A nanobody against S-adenosylmethionine decarboxylase, swap by swap

The surface this nanobody covered was a patchwork: a loop running into a short helix, the end of another helix, and the start of the strand beyond it. It belonged to the S-adenosylmethionine decarboxylase proenzyme of an unclassified Candidatus Stahlbacteria organism. Nothing here was tested at the bench; every structure and every outcome was a prediction from computer models.

The target sequence: MKLEKILGNHTIVEFYGCLPSIISDSKKVEEAFLEAARLSHARIIDSNFHYFKPYGVSGVVIIAESHFSVHTWPEYNYAAIDFFSCSDVIDVDSALNYLKSVFLPQDVKITHLVRGIVKT

The starting nanobody: EVQLVESGGGLVQPGGSLRLSCAASGFTSSIDIMAWFRQAPGKEREFVAESLRDGRTFYGASVVGRFTMSRDDSKNTVYLQMNSLRAEDTAVYYCAAIRIRPLLAQTAYWGQGTLVTVSS

A model of the two together, with the target as the first chain:
Amino acid sequence: MKLEKILGNHTIVEFYGCLPSIISDSKKVEEAFLEAARLSHARIIDSNFHYFKPYGVSGVVIIAESHFSVHTWPEYNYAAIDFFSCSDVIDVDSALNYLKSVFLPQDVKITHLVRGIVKT
Amino acid sequence: EVQLVESGGGLVQPGGSLRLSCAASGFTSSIDIMAWFRQAPGKEREFVAESLRDGRTFYGASVVGRFTMSRDDSKNTVYLQMNSLRAEDTAVYYCAAIRIRPLLAQTAYWGQGTLVTVSS
């Protein structure tokens, strides 16, 4: 019988060539991540987004299934994005496709990690 | 039919100047962002400049201080004044028009590009 459990999946995303006007706007970034979470079928618990003068936004959406997070470097046209979820019902692809349509990255890199391998 | 037509590319010596134009037609609603991107052979497309409807402009780090974007709303045309050109500025330059749609996918329209060659 299976003796190990996987607690979560982490999708790490690099966006290059983003529009600086969008990824420097804390309100737009927040709205985009809240909508991405809704499209993924996540249950949103809370969110917090902060503008770092003179550039950049950092933020998190807490979901029942864990969290989505972002940090932007508008001066490099770059956003670092994380989707961490403990549930396979979270549609990460829909969230990612929506964020692509908002931030208009010219290049995207994706790394998938399995997290929380534990014995039961 | 929505069209973006770039013009003004050509061969220029280092230190020289060129002015690119992008004429927009066929839009049934307003365009929120006009932008320039460029792609050098073997490289990913790079953000160059954008101009928002409210007059704000943003520039990529590699061109700030040398390139200036401007608009002529009476002609539905944007310009990219490129000064102090370097060999590294050699690329195909693309015009883009972005319509911002709240809570929906952004719509981006692309021109066919105009070639700029900076060579001694």
């Amino acid at each position: 019988m299976k003796l190990e459990k996987i607690l979560g999946n982490h999708t790490i995303v690099e966006f290059y060539g983003c529009l600086p006007s969008i990824i420097s706007d804390s309100k737009k970034v927040e709205e985009a991540f809240l909508e991405a979470a809704r499209l993924s079928h996540a249950r949103i618990i809370d969110s917090n987004f902060h503008y770092f003068k003179p550039y950049g936004v950092s933020g998190v959406v807490i979901i029942a299934e864990s969290h989505f997070s972002v940090h932007t470097w508008p001066e490099y046209n770059y956003a670092a994005i994380d989707f961490f979820s403990c549930s396979d019902v979270i549609d990460v692809d829909s969230a990612l496709n929506y964020l692509k349509s908002v931030f208009l990255p010219q290049d995207v890199k994706i790394t998938h990690l399995v997290r929380g391998i534990v014995k039961t | 039919e929505v069209q973006l037509v770039e013009s003004g590319g050509g061969l220029v010596q280092p230190g020289g100047s060129l002015r690119l134009s992008c004429a927009a037609s066929g839009f049934t609603s307003s365009i929120d962002i006009m932008a320039w991107f460029r792609q050098a052979p073997g490289k990913e497309r790079e953000f160059v400049a954008e101009s928002l409807r409210d007059g704000r402009t943003f520039y990529g780090a590699s061109v700030v201080g040398r390139f200036t974007m401007s608009r002529d709303d009476s002609k539905n045309t944007v310009y990219l004044q490129m000064n102090s050109l370097r060999a590294e500025d050699t690329a195909v330059y693309y015009c883009a028009a972005i319509r911002i749609r709240p809570l929906l996918a952004q719509t981006a329209y692309w021109g066919q590009g105009t070639l700029v060659t900076v060579s001694s």

I count residues straight along each chain, without any antibody numbering scheme. At the outset, the binder's framework residues F37 and F47 lay against the target's L19, while E50, L52 and F58 of CDR2 gathered around the target's S21. CDR3 reached the target's S101, V102 and L104. Each design made one swap in the binder and was compared with the template, meaning the best design up to that point.

We began in CDR3 with A105→I, and the prediction was that it strengthened binding by a large margin. The alanine had only grazed the target's Y98 and S101, whereas isoleucine settled against Y98. Its neighbours engaged too: the binder's L103 gained contact with the target's E35 and a backbone hydrogen bond to Y98, and the binder's L104 met the target's K28. My reading is that a branched, greasy side chain against the tyrosine helped seat this whole stretch of loop. This design became the template.

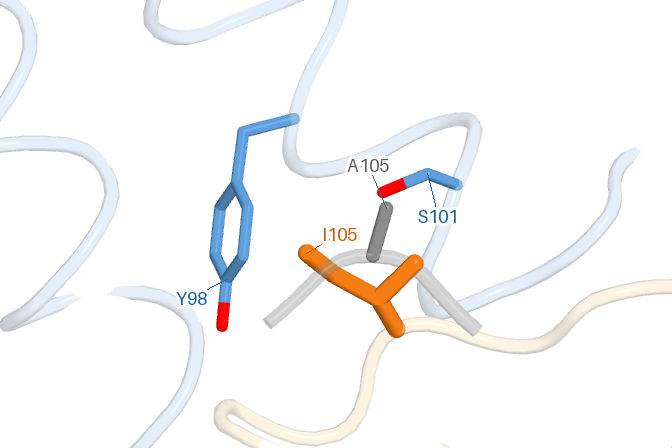
A105→I beside the target's Y98 and S101, with the old side chain in gray, the new one in orange and target residues in blue. Here and below, any dashes link polar atoms that lie close in one sampled model; the text follows the consensus of the predictions, so the two can differ.

In CDR1, I33→Y left the binder's predicted hold on the target far looser than the template's. The isoleucine had sat at the fringe of the target's L19 and S21, hardly in contact. With tyrosine, the model could not place the binder reliably, so there were no new contacts to inspect. Perhaps the ring needed more room than this corner offered.

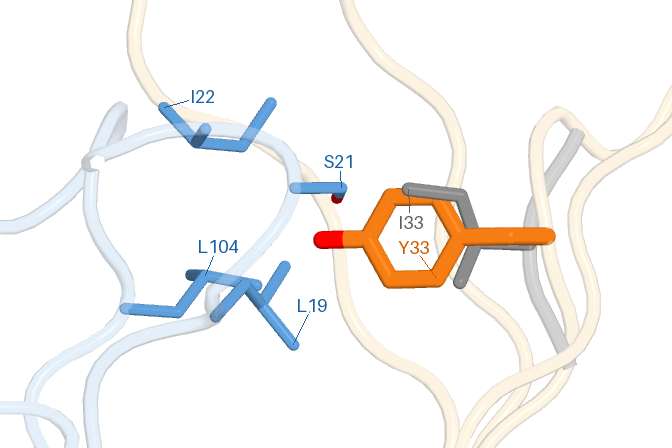
I33→Y laid onto the template's pose, near the target's L19, S21, I22 and L104.

For E50→K, in CDR2, the computed call was much worse. The glutamate had rested against the target's L19, P20 and S21, and had hydrogen-bonded to both the backbone and the side chain of S21. Lysine yielded no dependable bound arrangement. S21 lay near the start of a helix, where exposed backbone NH groups generally welcome a negative hydrogen-bond acceptor. Lysine is a positive donor, which plausibly made it a poor fit.

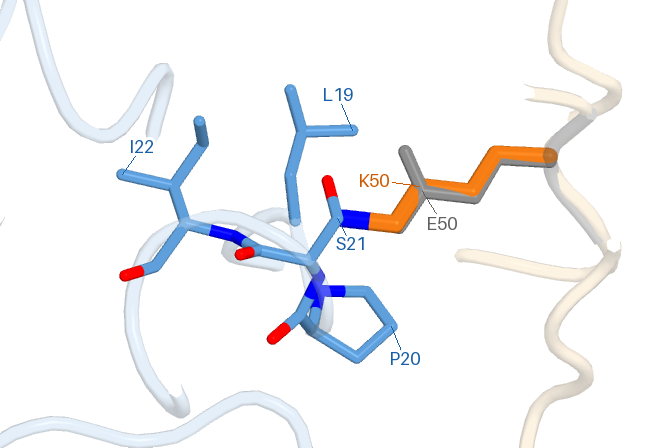
E50→K overlaid on the template's pose, with the target's L19, P20, S21 and I22.

With E50→S, predicted affinity fell far below the template's. Again the glutamate's bonds to the target's S21 gave way to an uncertain placement. Serine is small and neutral, so lysine's positive charge could hardly have been the whole story. A hydroxyl can form hydrogen bonds, but this one probably could not reach as far as the carboxylate had.

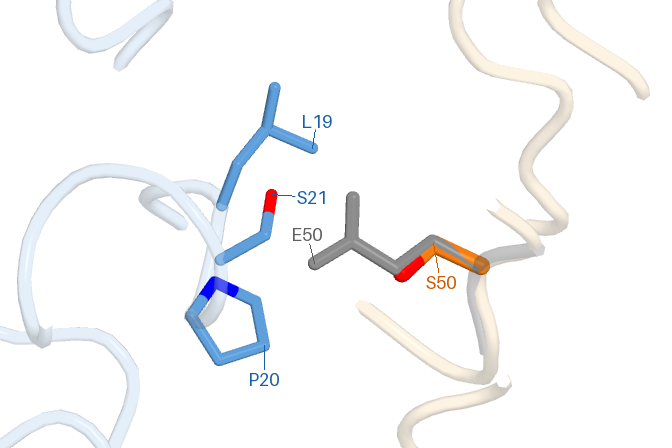
E50→S placed on the template's pose beside the target's L19, P20 and S21.

The next swap was E50→H, and its modelled effect was a much looser hold. The model found no convincing way to dock this variant either. Histidine offered more reach than serine and a ring nitrogen able to accept a hydrogen bond, but apparently could not stand in for two charged oxygens at the target's S21.

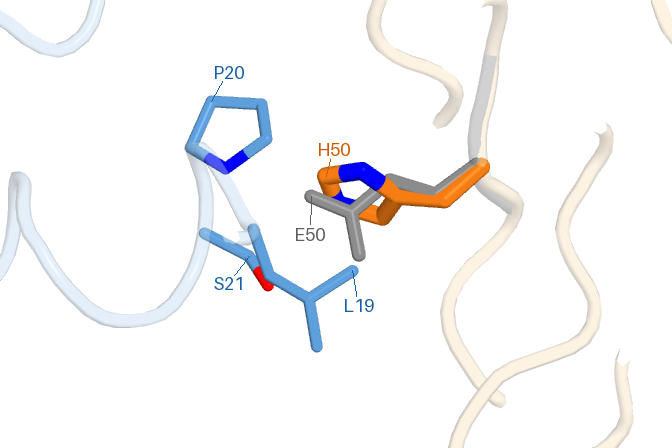
E50→H superimposed on the template's pose, with the target's L19, P20 and S21.

With L52→N built into CDR2, the target was predicted to find the binder a looser partner. Leucine had leaned on the target's S21, and asparagine only brushed it. The binder's E50 also lost contact with the target's P20, and its L103 with the target's E35. A polar amide may have been awkward beside the hydrogen bonds of E50, though that was only an inference.

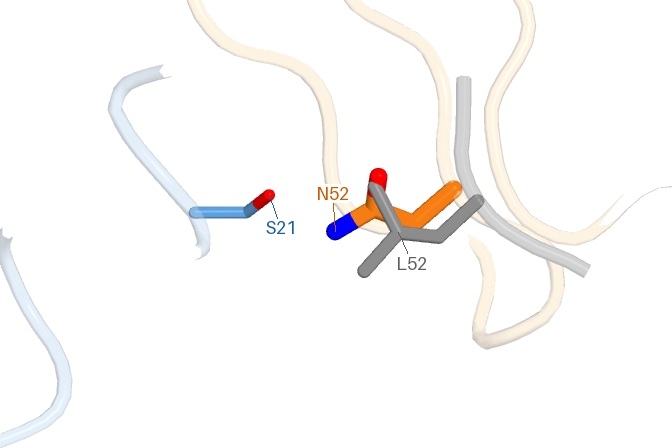
L52→N next to the target's S21.

Back in CDR3, the model's estimate was that I105→V left binding about unchanged. Valine lay against the target's Y98 just as isoleucine had. It is one carbon smaller but likewise branched and nonpolar, which seemed to be enough. With no gain, the template kept its isoleucine.

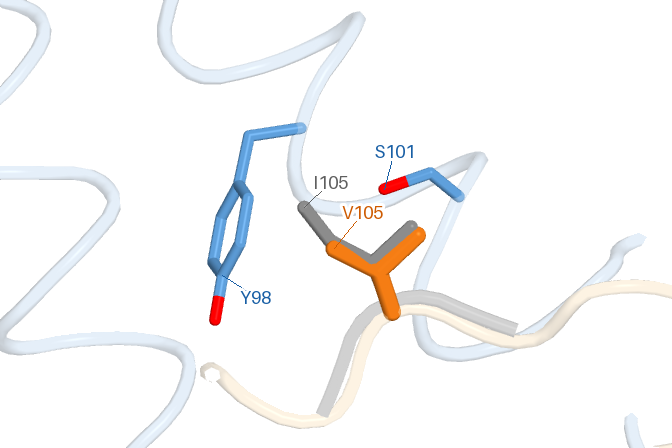
I105→V with the target's Y98 and S101.

Two positions away, L103→F left the predicted hold much as it was. Phenylalanine preserved both the contact with the target's E35 and the hydrogen bond to its Y98. That bond came from the binder's backbone, which may explain why exchanging one large hydrophobic side chain for another mattered so little. Leucine stayed.

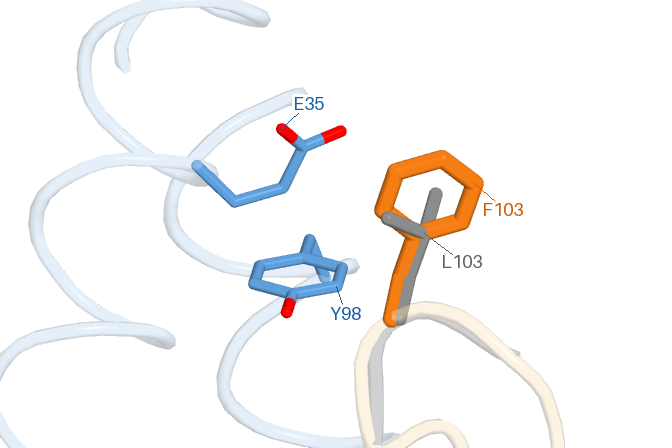
L103→F alongside the target's E35 and Y98.

For I98→V, also in the binder's CDR3, the computed verdict was no real difference. Isoleucine had bridged two target leucines, L19 and L104, while the shorter valine reached only L104. The contact with L19 thus looked dispensable, at least with the other hydrophobic contact intact. The template was unchanged.

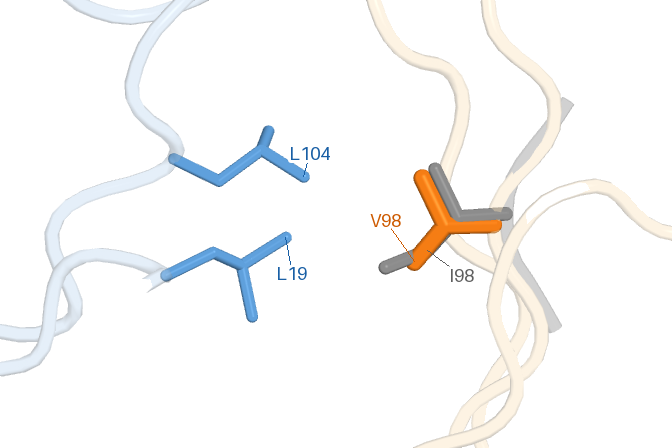
The binder's I98→V near the target's L19 and L104.

After E50→F, modelled affinity was sharply diminished. Where glutamate had fitted against the target's L19, P20 and S21, phenylalanine gave no trustworthy complex. A greasy ring might seem a natural companion for leucine and proline, but it could not replace the hydrogen bonds to S21. Positive, small, polar and aromatic replacements had now all fared alike, pointing to glutamate's particular combination of reach and negative charge.

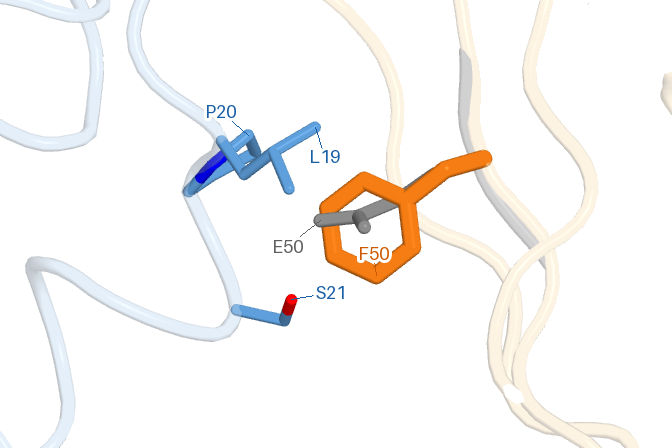
E50→F laid over the template's pose, with the target's L19, P20 and S21.

Then came Q106→A in the binder's CDR3, and the predicted effect on its hold was plainly tighter. In the template, glutamine had touched the target's I22 and L104, hydrogen-bonded to the backbone of its V102, and made a backbone-to-backbone bond with its S101. Alanine kept only the S101 bond and the L104 contact. The contacts alone did not explain how less could be better. Possibly burying and immobilizing a long polar side chain among hydrophobic residues had cost more than its hydrogen bond repaid. This design became the new template, carrying both I105 and A106.

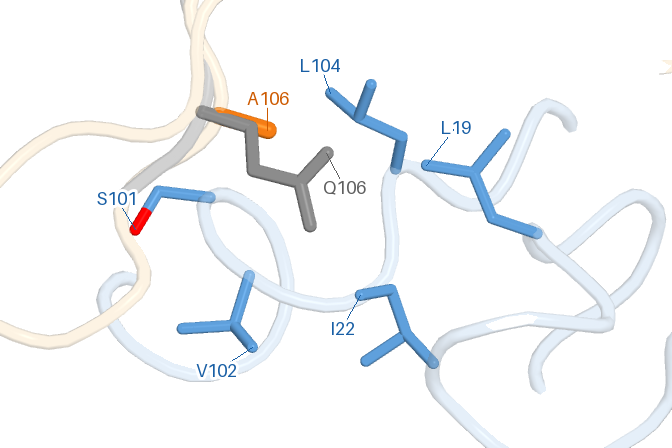
The binder's Q106→A among the target's L19, I22, S101, V102 and L104.

Given L52→A on this new template, the target was expected to find the binder much the same partner as before. Alanine scarcely reached the target's S21, and the binder's F47 lost contact with the target's L19. Asparagine had also given up most of the S21 contact, yet had fared worse. So lost packing was an unlikely explanation for that earlier drop, and the amide itself was a better suspect, although the templates differed. Leucine was retained.

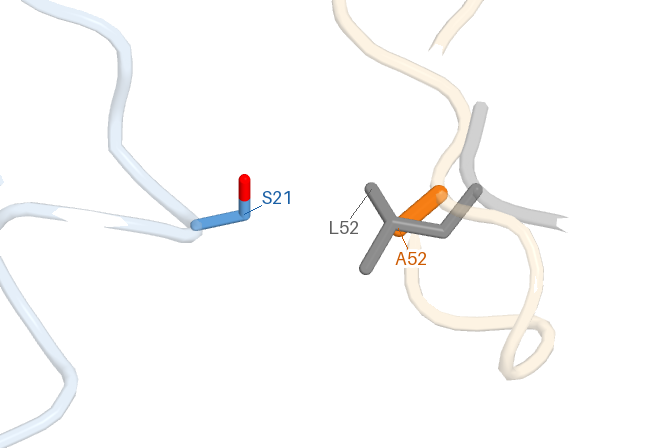
L52→A beside the target's S21.

The model suggested that L104→M, in the binder's CDR3, left binding essentially unchanged. Leucine had lain against the target's K28, E31 and V102, and methionine kept all three while adding A32. Lysine and glutamate have hydrocarbon stems, which could suit either nonpolar side chain. The extra contact brought no evident benefit, and the swap was not carried forward.

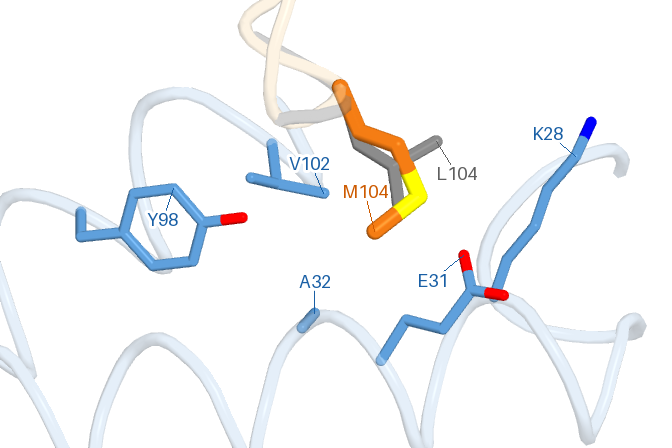
The binder's L104→M with the target's K28, E31, A32, Y98 and V102.

Tried again, now beside A106, I105→V left the computed hold about where it was. This time valine only skimmed the target's Y98 and S101, where isoleucine had pressed on Y98. The original alanine had made similarly faint contact, so closeness to the tyrosine could not fully explain the earlier gain. A branched side chain may also have helped shape the loop. Isoleucine remained in the template.

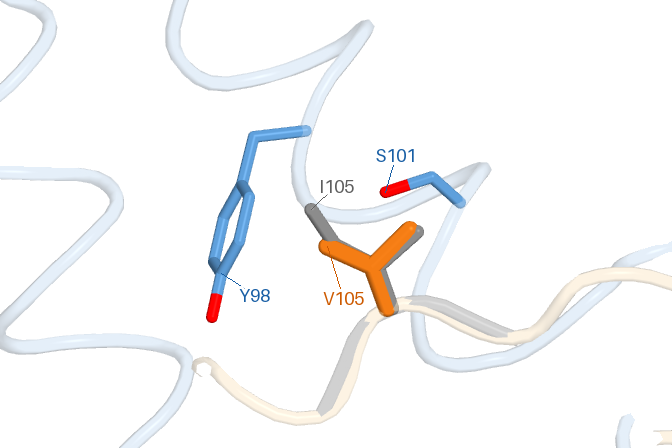
I105→V on the template carrying A106, near the target's Y98 and S101.

For I33→G in CDR1, the predicted call was a draw. Isoleucine's marginal contact with the target's L19 and S21 disappeared. The binder's F47 also lost its packing on L19, and its E50 lost packing on P20 and S21, although the hydrogen bonds of E50 were not among the losses. Set beside the tyrosine result, this suggested that position 33 tolerated empty space better than extra bulk. The template stood.

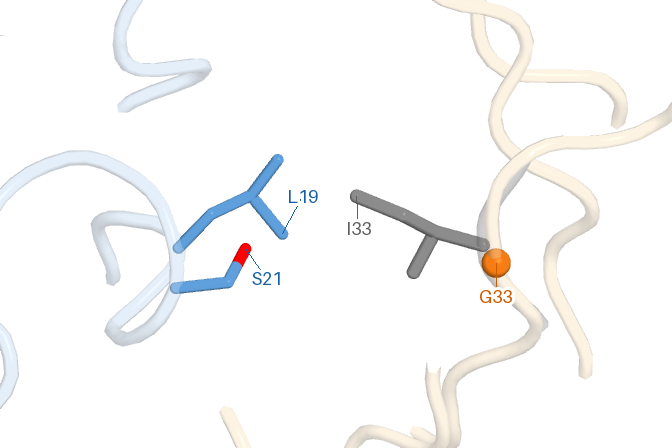
I33→G near the target's L19 and S21.

With the binder's R101→G, in CDR3, predicted affinity stayed about level with the template's. Neither arginine nor glycine made any lasting contact with the target. Removing a long, charged side chain probably mattered little because it was not part of the interface, and the swap was left out.

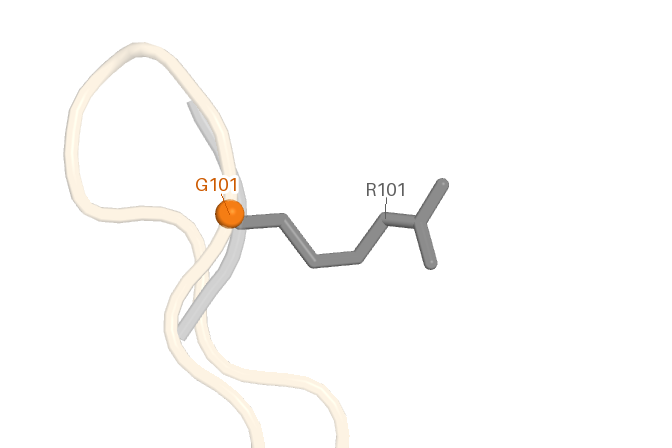
The binder's R101→G, with no target residue close enough to be drawn.

The best design overall therefore carried two swaps, A105→I and Q106→A. It was predicted to bind far better than the starting nanobody, and its interface was modelled with confidence.

Its sequence: EVQLVESGGGLVQPGGSLRLSCAASGFTSSIDIMAWFRQAPGKEREFVAESLRDGRTFYGASVVGRFTMSRDDSKNTVYLQMNSLRAEDTAVYYCAAIRIRPLLIATAYWGQGTLVTVSS

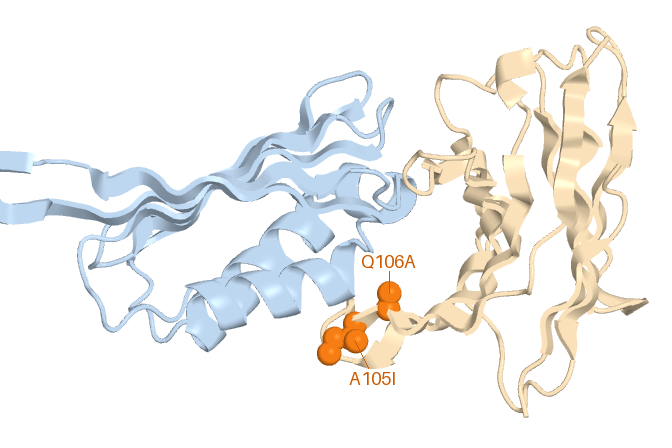
The whole final complex, with the target in pale blue, the binder in pale orange and the side chains of A105→I and Q106→A as orange spheres.

So what did this target want? The predictions favored two anchors. One was the binder's E50, hydrogen-bonded to the target's S21, where lysine, serine, histidine and phenylalanine were all very costly. The other was the CDR3 stretch from 103 to 106: leucine or phenylalanine at 103, leucine or methionine at 104, isoleucine or valine at 105 near the target's Y98, and a small alanine at 106 with its backbone bonded to the target's S101.

Around those anchors, the binder's F37, R45, F47 and F58 supplied contacts that were never varied, so their preferences remained unknown. The predictions allowed smaller side chains at binder positions 33, 52, 98 and 101, one at a time, but argued against tyrosine at 33 and asparagine at 52. Above all, they favored keeping the glutamate at S21 and presenting a nonpolar CDR3 face to the target's helices.